The surface this binder covers is a patch of loops on a pentapeptide repeat-containing protein from Nostoc piscinale. Aromatic side chains lie there among serines and asparagines, with arginines and lysines alongside. The binder is a helical minibinder of 76 residues.

Target sequence: MKLPGVNLYRANLQGVNFSFADLSDVNLSEANLQKANLGYADLNNANLLGANLQNANLRGTRLNNANLRGINLENLDISSSRLNKADLSGTNLRNANLSFAELDNADLRGADLRNANLNYASLRNIKTDEKTNFEGAKIKNTSW

Starting binder sequence: ETKEEREESITEIMLHVVDVLMLKVKDNEITVEEATKQYEKRRDELAEEATEENLELFKKDYQENLEQFRQAKAAQ

Modelled complex:
Amino acid sequence: MKLPGVNLYRANLQGVNFSFADLSDVNLSEANLQKANLGYADLNNANLLGANLQNANLRGTRLNNANLRGINLENLDISSSRLNKADLSGTNLRNANLSFAELDNADLRGADLRNANLNYASLRNIKTDEKTNFEGAKIKNTSW
Amino acid sequence: ETKEEREESITEIMLHVVDVLMLKVKDNEITVEEATKQYEKRRDELAEEATEENLELFKKDYQENLEQFRQAKAAQ
């Protein structure tokens, strides 16, 4: 499915199967993506500000340069995803599975990564501040 | 770590390695040739502690994994 650049602002997409979809450059701000399958989707450059991703699948999702500022990603499977240069500032990533994810040059200021799985993840050149919290994170073979 | 736990760990690592490399090809970060070389390097690094079942799967899956890299390039 190819929907690049589509405006889906506030769309109700609960439970949608967008696995492997081309959603590059899409506006998903404030969309309801609860229980959505976004696994292996192209969301590069997407706007997800204010989106509801509770119980969504983000495994292998491409989110380079995406705007994810302040959203709740707690407990989600984001393994093998690409988040290079993403805006993850202020996000809730507690207990998220970010194993094998790439977050090079991502903005993690204010992000809460307590107990996240960062095993094998790449976190080169990330932006952090005094609020960024990695307490309890798994960091086996994590690149910094 | 039991033999079964090591076997599952190595299997899971390689599954993620293939995904990571395929997605890098899709993003034009690396070529198919570079992905293949990085895949082979990681496979060889894990082979020292791999179970016989892991080694059989490495052999079985090799061409399918290379095809994933080629398909990632073709989808551009």
């Amino acid at each position: 499915m190819k929907l690049p650049g589509v405006n889906l602002y506030r769309a109700n997409l609960q439970g949608v199967n967008f696995s492997f979809a081309d959603l590059s450059d899409v506006n998903l701000s404030e969309a309801n993506l609860q229980k959505a399958n976004l696994g292996y989707a192209d969301l590069n450059n997407a706007n997800l500000l204010g989106a509801n991703l509770q119980n969504a699948n983000l495994r292998g999702t491409r989110l380079n340069n995406a705007n994810l500022r302040g959203i709740n990603l707690e407990n989600l499977d984001i393994s093998s995803s690409r988040l290079n240069k993403a805006d993850l500032s202020g996000t809730n990533l507690r207990n998220a599975n970010l194993s094998f994810a790439e977050l090079d040059n991502a903005d993690l200021r204010g992000a809460d990564l307590r107990n996240a799985n960062l095993n094998y993840a790449s976190l080169r050149n990330i932006k952090t501040d005094e609020k960024t919290n990695f307490e309890g994170a798994k960091i086996k073979n994590t690149s910094w | 770590e039991t033999k079964e736990e090591r076997e599952e760990s190595i299997t899971e690592i390689m599954l993620h390695v293939v995904d990571v490399l395929m997605l890098k090809v899709k993003d034009n970060e690396i070529t198919v040739e570079e992905a293949t070389k990085q895949y082979e390097k990681r496979r060889d690094e894990l082979a020292e502690e791999a179970t016989e079942e892991n080694l059989e799967l490495f052999k079985k899956d090799y061409q399918e994994n290379l095809e994933q890299f080629r398909q990632a390039k073709a989808a551009q």

However plausible they look, all the structures and binding effects here are computed, not measured.

In the starting model, the binder lays helix 1 across the patch. Its Ile13 and His16 lie by target Phe100, its Asp19 and Met22 meet target Tyr40, and its Leu23, Lys26 and Asp27 gather around target Arg62. Each round makes one mutation in the parent sequence, meaning the best design up to that point.

Round 1 is V20H, at a helix 1 valine that rests against target Ser80. Applied to the parent sequence, it is predicted to disfavor binding. The histidine finds no lasting partner and the binder shifts. The N-terminal end gains polar contacts with target Lys140 and Asn117, while binder Leu23 leaves target Gly60 and Arg82 and binder Lys26 loses its backbone hydrogen bond to target Arg62. The larger ring may not fit where the valine sits, and Val20 stays.

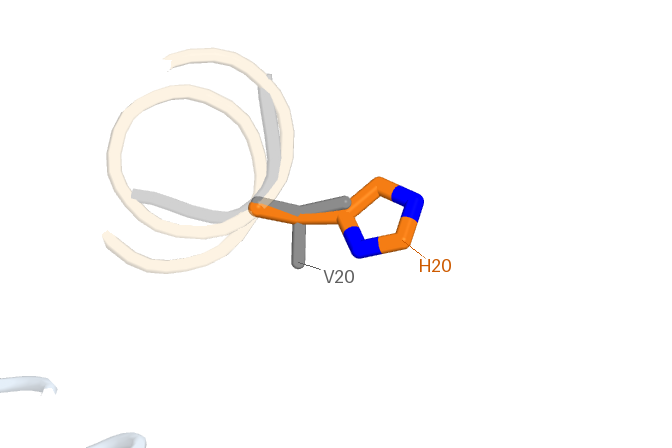
V20H is shown with the old binder laid onto the new pose, the old side chain gray and the new one orange; target residues, blue in the close-ups, are too distant to appear here. Dashes in these pictures mark polar contacts in a single prediction; the text goes by what most predictions agree on, which may be fewer bonds.

Round 2, D19Y, replaces a helix 1 aspartate that lies against target Tyr40, hydrogen-bonds to it and forms a salt bridge with target Arg59. If it is introduced, binding is expected to weaken sharply. The variant cannot be placed reliably on the target. Tyrosine removes the charge that pairs with the arginine and adds a bulky ring, and either could be responsible.

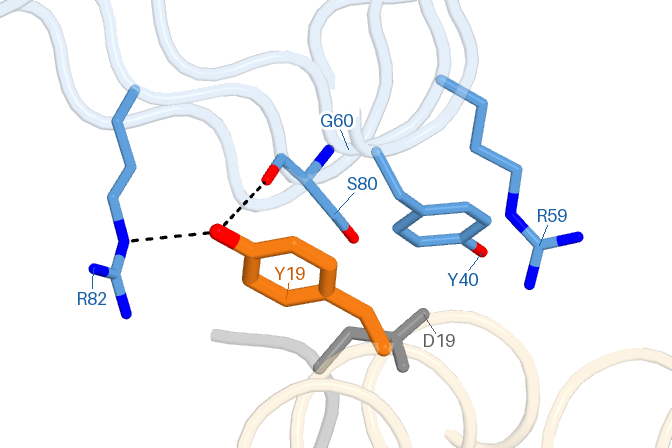
D19Y is shown with target Tyr40, Arg59, Gly60, Ser80 and Arg82.

One helical turn back, binder His16 hydrogen-bonds to target Ser80 and leans on target Phe100. Round 3 assesses the H16W variant, and its predicted binding is far weaker than that of the parent sequence. No trustworthy pose emerges. Tryptophan is probably too large to reproduce the way histidine serves a polar neighbor and an aromatic one together.

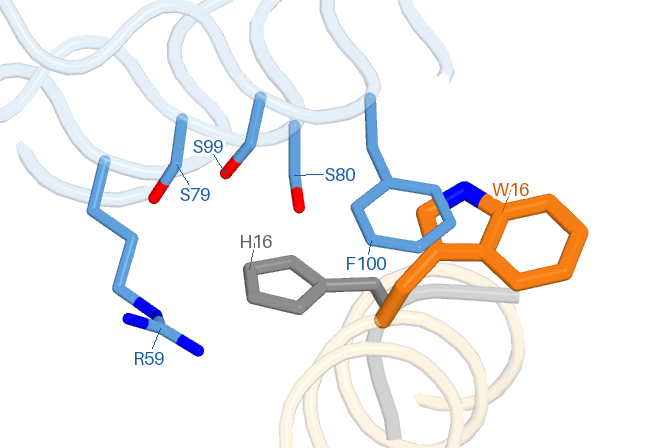
H16W is shown with target Arg59, Ser79, Ser80, Ser99 and Phe100.

Round 4 makes K26E near the end of helix 1, where the lysine lies against target Arg62 and hydrogen-bonds to it through the backbone. What this does to modelled binding is reduce it greatly, leaving the binder's placement uncertain. A glutamate near an arginine looks attractive on paper, but it also joins the binder's own Asp27 and Glu29. That crowding of acids, or the loss of the long lysine side chain, may be the cost.

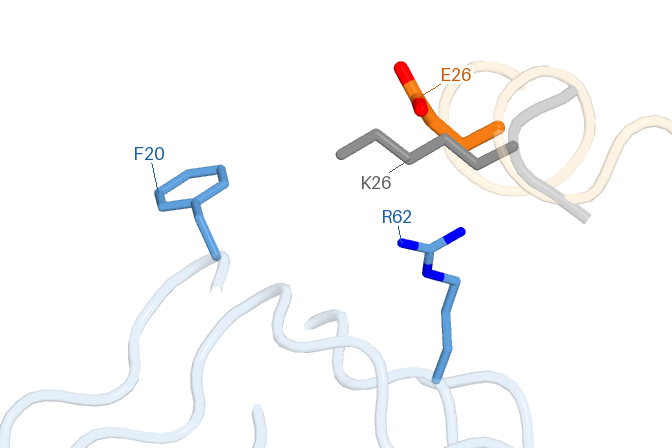
K26E is shown with target Phe20 and Arg62.

Round 5, E29R, reverses a charge in the loop after helix 1, where the glutamate pairs with target Arg82 but also sits close to target Glu102. In this binder, the mutation boosts predicted binding, and it enters the parent sequence. Arg29 itself holds no steady contact. Instead the binder shifts, so that its Glu1 and Ser9 reach target Lys140 and its Glu8 pairs with target Lys138. Binder Val20 comes off target Ser80, and binder Leu23 off target Gly60 and Arg82. The benefit seems indirect, perhaps because releasing the loop lets the helix settle better. Movement alone is not enough, since V20H makes a partly similar trade and fares worse.

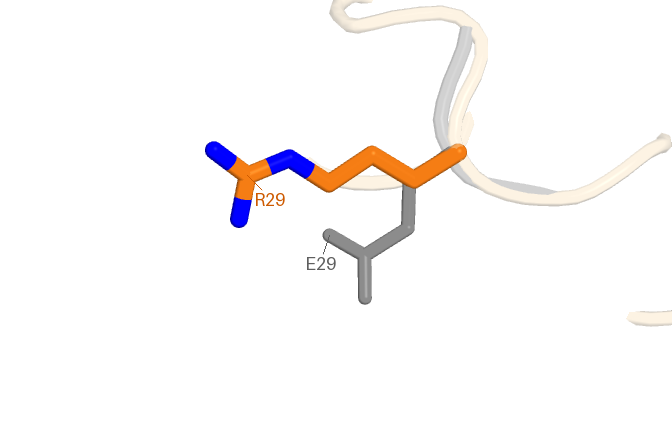
E29R is shown with the old binder laid onto the new pose and no target residue near enough to draw.

Round 6, E8D, shortens the helix 1 glutamate that now pairs with target Lys138. Applied to the parent sequence, it is computed to be roughly binding-neutral, and Glu8 is retained. The aspartate loses the salt bridge, which suggests that this pair contributes little, as is common for charges exposed to water.

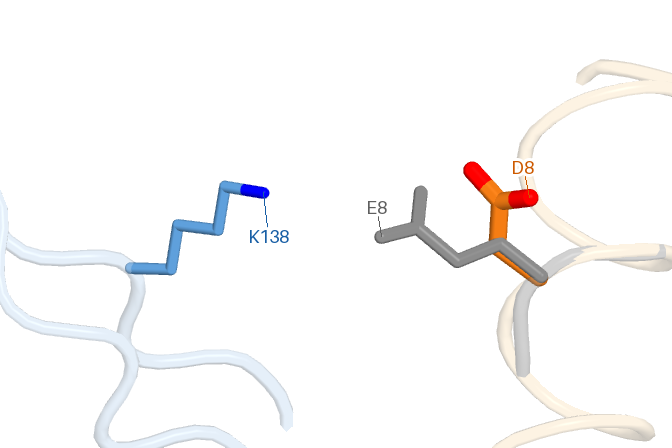
E8D is shown with target Lys138.

Round 7 is E12R, at a helix 1 glutamate that hydrogen-bonds to target Asn117. If arginine goes in here, binding is predicted to weaken severely. The model offers no dependable pose to inspect, but a long, positive side chain plausibly suits neither the old hydrogen bond nor a surface already rich in basic residues.

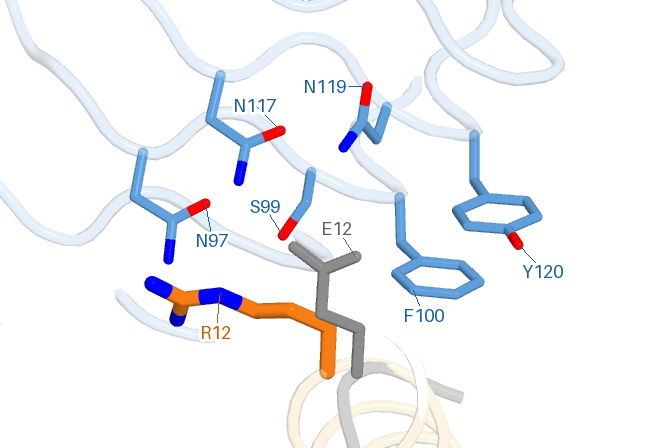
E12R is shown with target Asn97, Ser99, Phe100, Asn117, Asn119 and Tyr120.

Next door, binder Ile13 only grazes target Phe100 and Tyr120. Round 8 examines I13V, whose computed binding is far weaker than that of the parent sequence. Valine grazes the same rings, so the contacts do not explain a loss this large. Its lower preference for helices could play a part.

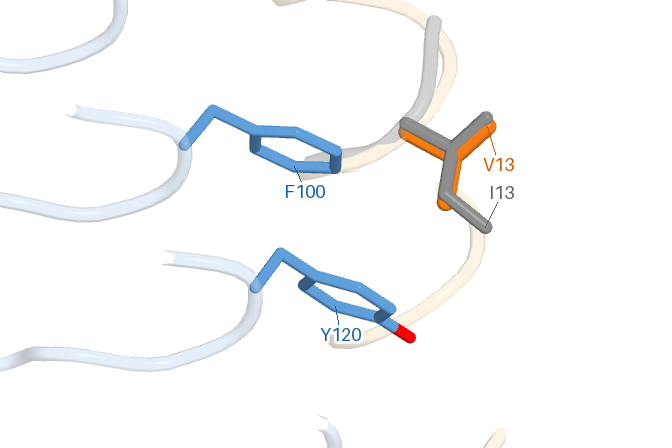
I13V is shown with target Phe100 and Tyr120.

Round 9 returns to binder Glu12 and its hydrogen bond with target Asn117, this time with E12L. The effect on predicted binding is a large reduction. Leucine settles against target Ser99, while binder Leu15 loses its contact with target Arg59. The new packing apparently cannot pay for the missing carboxylate.

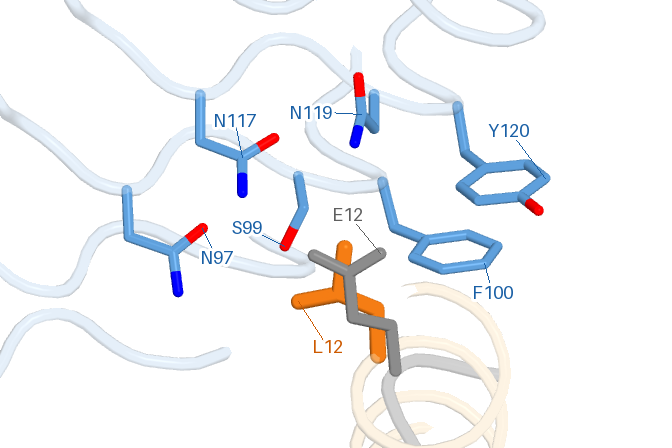
E12L is shown among target residues including Ser99, Phe100 and Asn117.

Round 10, E12V, swaps the same hydrogen-bonding glutamate for a smaller, branched side chain. In this binder, it greatly reduces modelled binding. Valine touches target Phe100 and Tyr120, and binder Leu15 again parts from target Arg59. With arginine, leucine and valine all faring badly, the simplest reading is that this position needs the glutamate's charge or hydrogen bonding, despite the aromatic rings nearby.

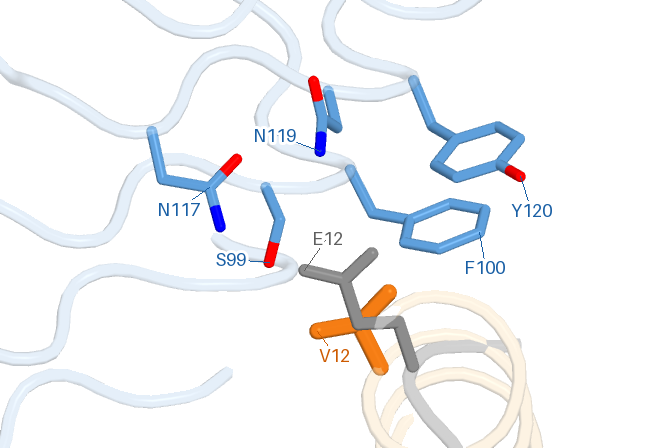
E12V is shown with target Ser99, Phe100, Asn117, Asn119 and Tyr120.

Round 11 moves to helix 3 with A72E, where the alanine sits against target Phe20. Applied to the parent sequence, it is predicted to favor binding, and it is carried forward with E29R. The glutamate only brushes target Ser19 and Phe20, but binder Lys26 gains hydrogen bonds to the target backbone at Phe20, Ala21 and Tyr40. Meanwhile binder Leu15 stops packing against target Arg59, and binder Ala75 against target Phe20. The gain may come from a better seated lysine more than from anything the glutamate touches.

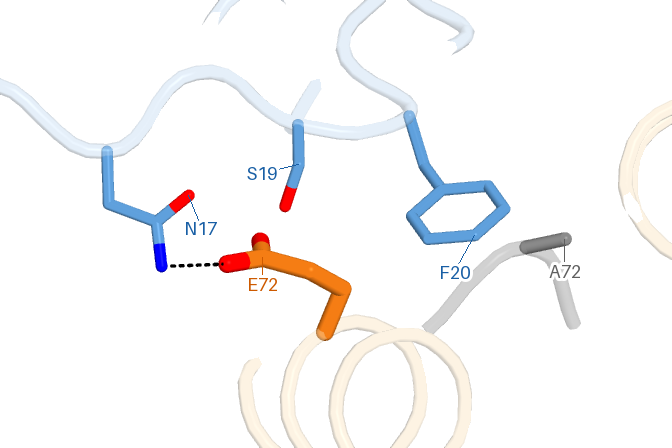
A72E is shown with target Asn17, Ser19 and Phe20, the old binder laid onto the new pose.

Round 12, V25L, changes a helix 1 residue with no persistent target contact. If it is introduced, binding is expected to improve, so it too joins the parent sequence. Leucine also stays clear of the target. Binder Lys26 gives up its bond to the backbone of target Tyr40, and binder Gln68 comes away from target Phe20, so the contacts offer no explanation for the gain. Leucine might stabilize the helix or pack better within the binder.

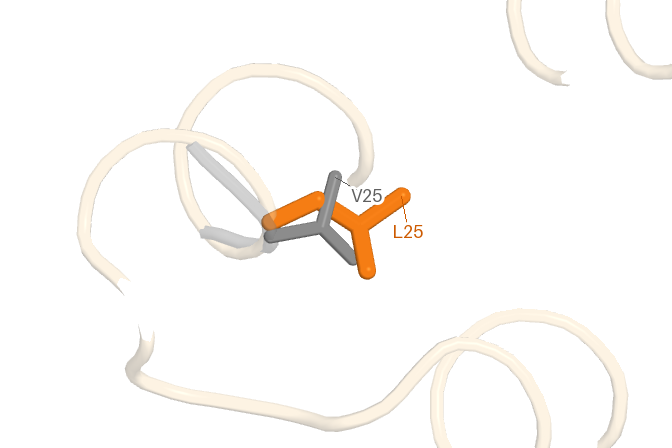
V25L is shown with no target residue close enough to draw.

Binder Tyr62, in helix 3, likewise has no steady partner on the target. Round 13 assesses Y62F, and its predicted binding is on par with that of the parent sequence. Phenylalanine makes no lasting contact either, so the hydroxyl seems unimportant to the interface. The tyrosine is kept.

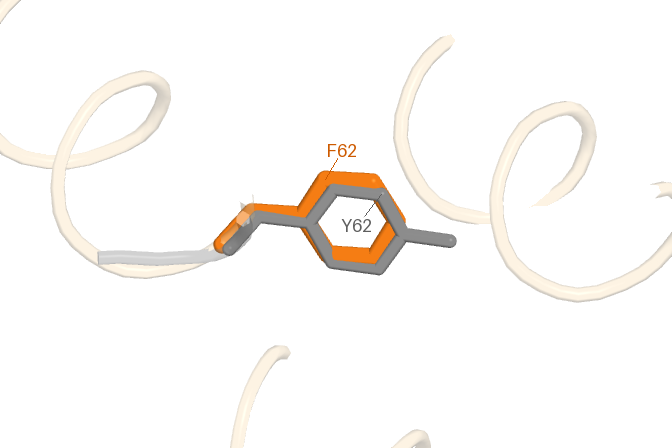
Y62F is shown with no target residue in drawing range.

Round 14 is D19W. The aspartate by now hydrogen-bonds to target Tyr40 and Ser80, forms a salt bridge with target Arg59, and nestles against each of them. What tryptophan does to computed binding is reduce it drastically, and no reliable pose is found. As with tyrosine earlier, a large neutral ring seems unable to stand in for a compact acid in this polar cluster.

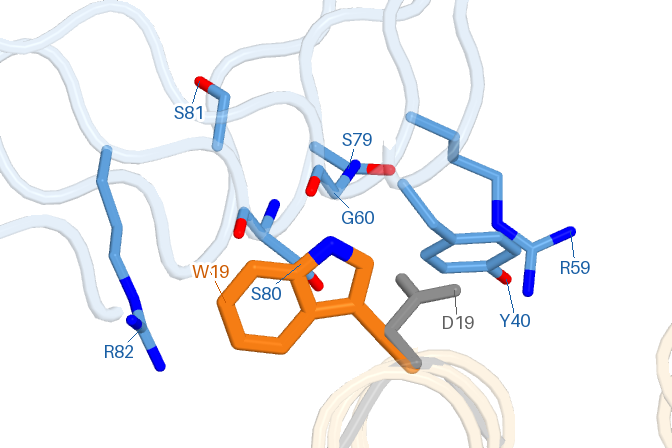
D19W is shown laid onto the earlier design's pose, with target residues including Tyr40, Arg59 and Ser80.

Round 15, N65V, alters a helix 3 asparagine that lies against target Tyr40. In this binder, it does not appreciably alter predicted binding and is not adopted. Valine rests on the same ring, suggesting that the contact does not depend on the amide.

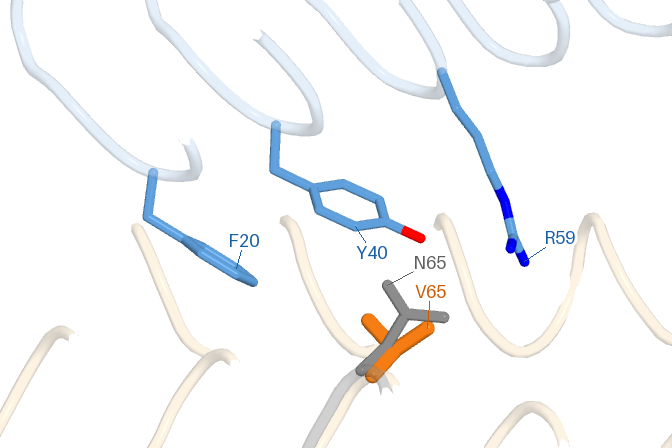
N65V is shown with target Phe20, Tyr40 and Arg59.

Round 16, N65Q, keeps that amide beside target Tyr40 but extends its reach by a carbon. Applied to the parent sequence, it is about neutral for modelled binding. Glutamine maintains the contact with the ring, so there appears to be room for extra length but no reward for it.

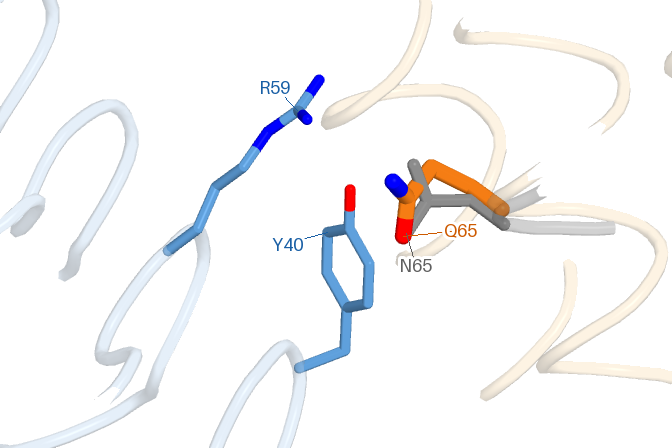
N65Q is shown with target Tyr40 and Arg59.

Round 17, N65R, puts a positive charge at the same spot against target Tyr40. If it is introduced, binding is expected to stay about the same. Arginine keeps the ring contact and approaches the like charge of target Arg59, while binder Lys26 regains its bond to the backbone of target Tyr40. These effects may cancel, or each may be small. Asn65 remains.

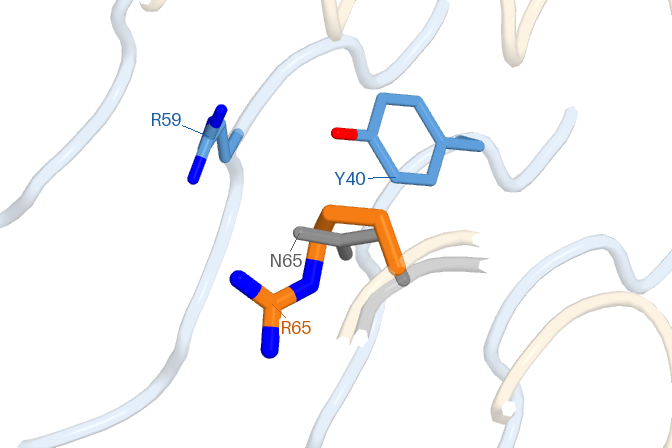
N65R is shown with target Tyr40 and Arg59.

Round 18 tries I13Y at the helix 1 isoleucine that lightly touches target Phe100 and Tyr120. This variant's predicted binding is weaker than that of the parent sequence. The tyrosine holds neither ring, although binder Gln68 picks up hydrogen bonds to target Asn17 and Ser19. Since both a smaller and a larger residue lose ground, isoleucine's shape may matter in a way its faint contacts do not reveal.

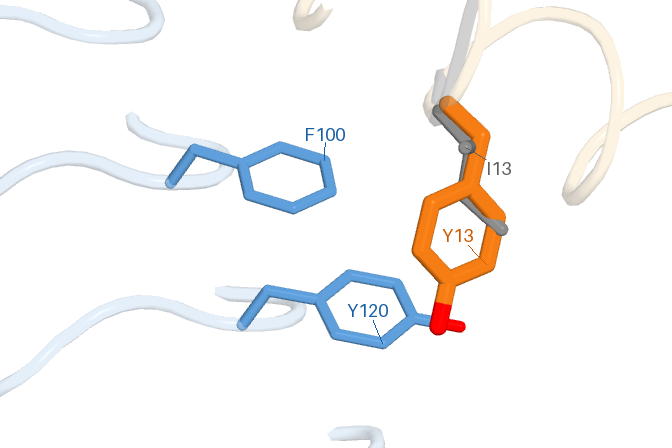
I13Y is shown with target Phe100 and Tyr120.

Round 19, Q68L, replaces a helix 3 glutamine that hydrogen-bonds to target Asn37. It does essentially nothing to computed binding, and Gln68 stays. Leucine skims target Asn17, Ser19, Phe20 and Asn37. Either the hydrogen bond is worth little or these light contacts make up for it.

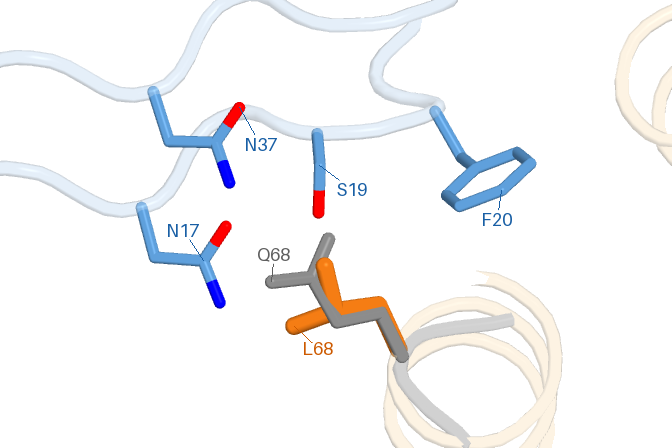
Q68L is shown with target Asn17, Ser19, Phe20 and Asn37.

The best design overall is V25L+E29R+A72E. It is predicted to bind far better than the starting design, and its interface is modelled with confidence.

Final binder sequence: ETKEEREESITEIMLHVVDVLMLKLKDNRITVEEATKQYEKRRDELAEEATEENLELFKKDYQENLEQFRQEKAAQ

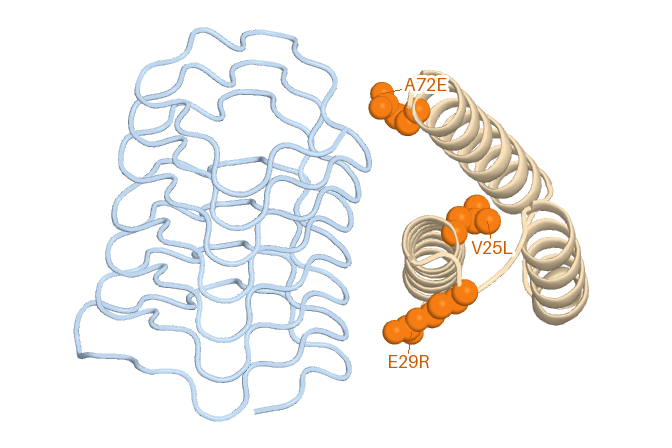
The whole final complex is shown with the target pale blue, the binder pale orange and the side chains of V25L+E29R+A72E as orange spheres.

What the predictions favor against this target is a helix that presents well-fitted polar side chains among the aromatic and basic residues. Binder position 19 wants a compact acid for target Tyr40, Arg59 and Ser80, and position 16 a histidine between target Ser80 and Phe100. Position 12 wants a glutamate for target Asn117 and Asn119, and position 26 a lysine that can reach the target backbone at Phe20 and Ala21. Isoleucine is preferred at position 13, though the reason is unclear. Around these, binder Met22, Leu23 and Phe69 cover the target's Phe20 and Tyr40 patch, while binder Asp27 and Asp61 pair with target Arg62 and Arg59 respectively, but no mutation tests their worth.

The predicted gains come from outside that center. Binder Leu25, Arg29 and Glu72 touch the target modestly or not at all, and probably help by adjusting how the binder sits or holds its shape. Binder positions 8, 62, 65 and 68 tolerate the substitutions tried without benefiting. The changes to avoid in the binder are large aromatics at 16 or 19, a hydrophobic or positive residue at 12, charge reversal at 26, valine or tyrosine at 13 and, at least in the starting pose, histidine at 20.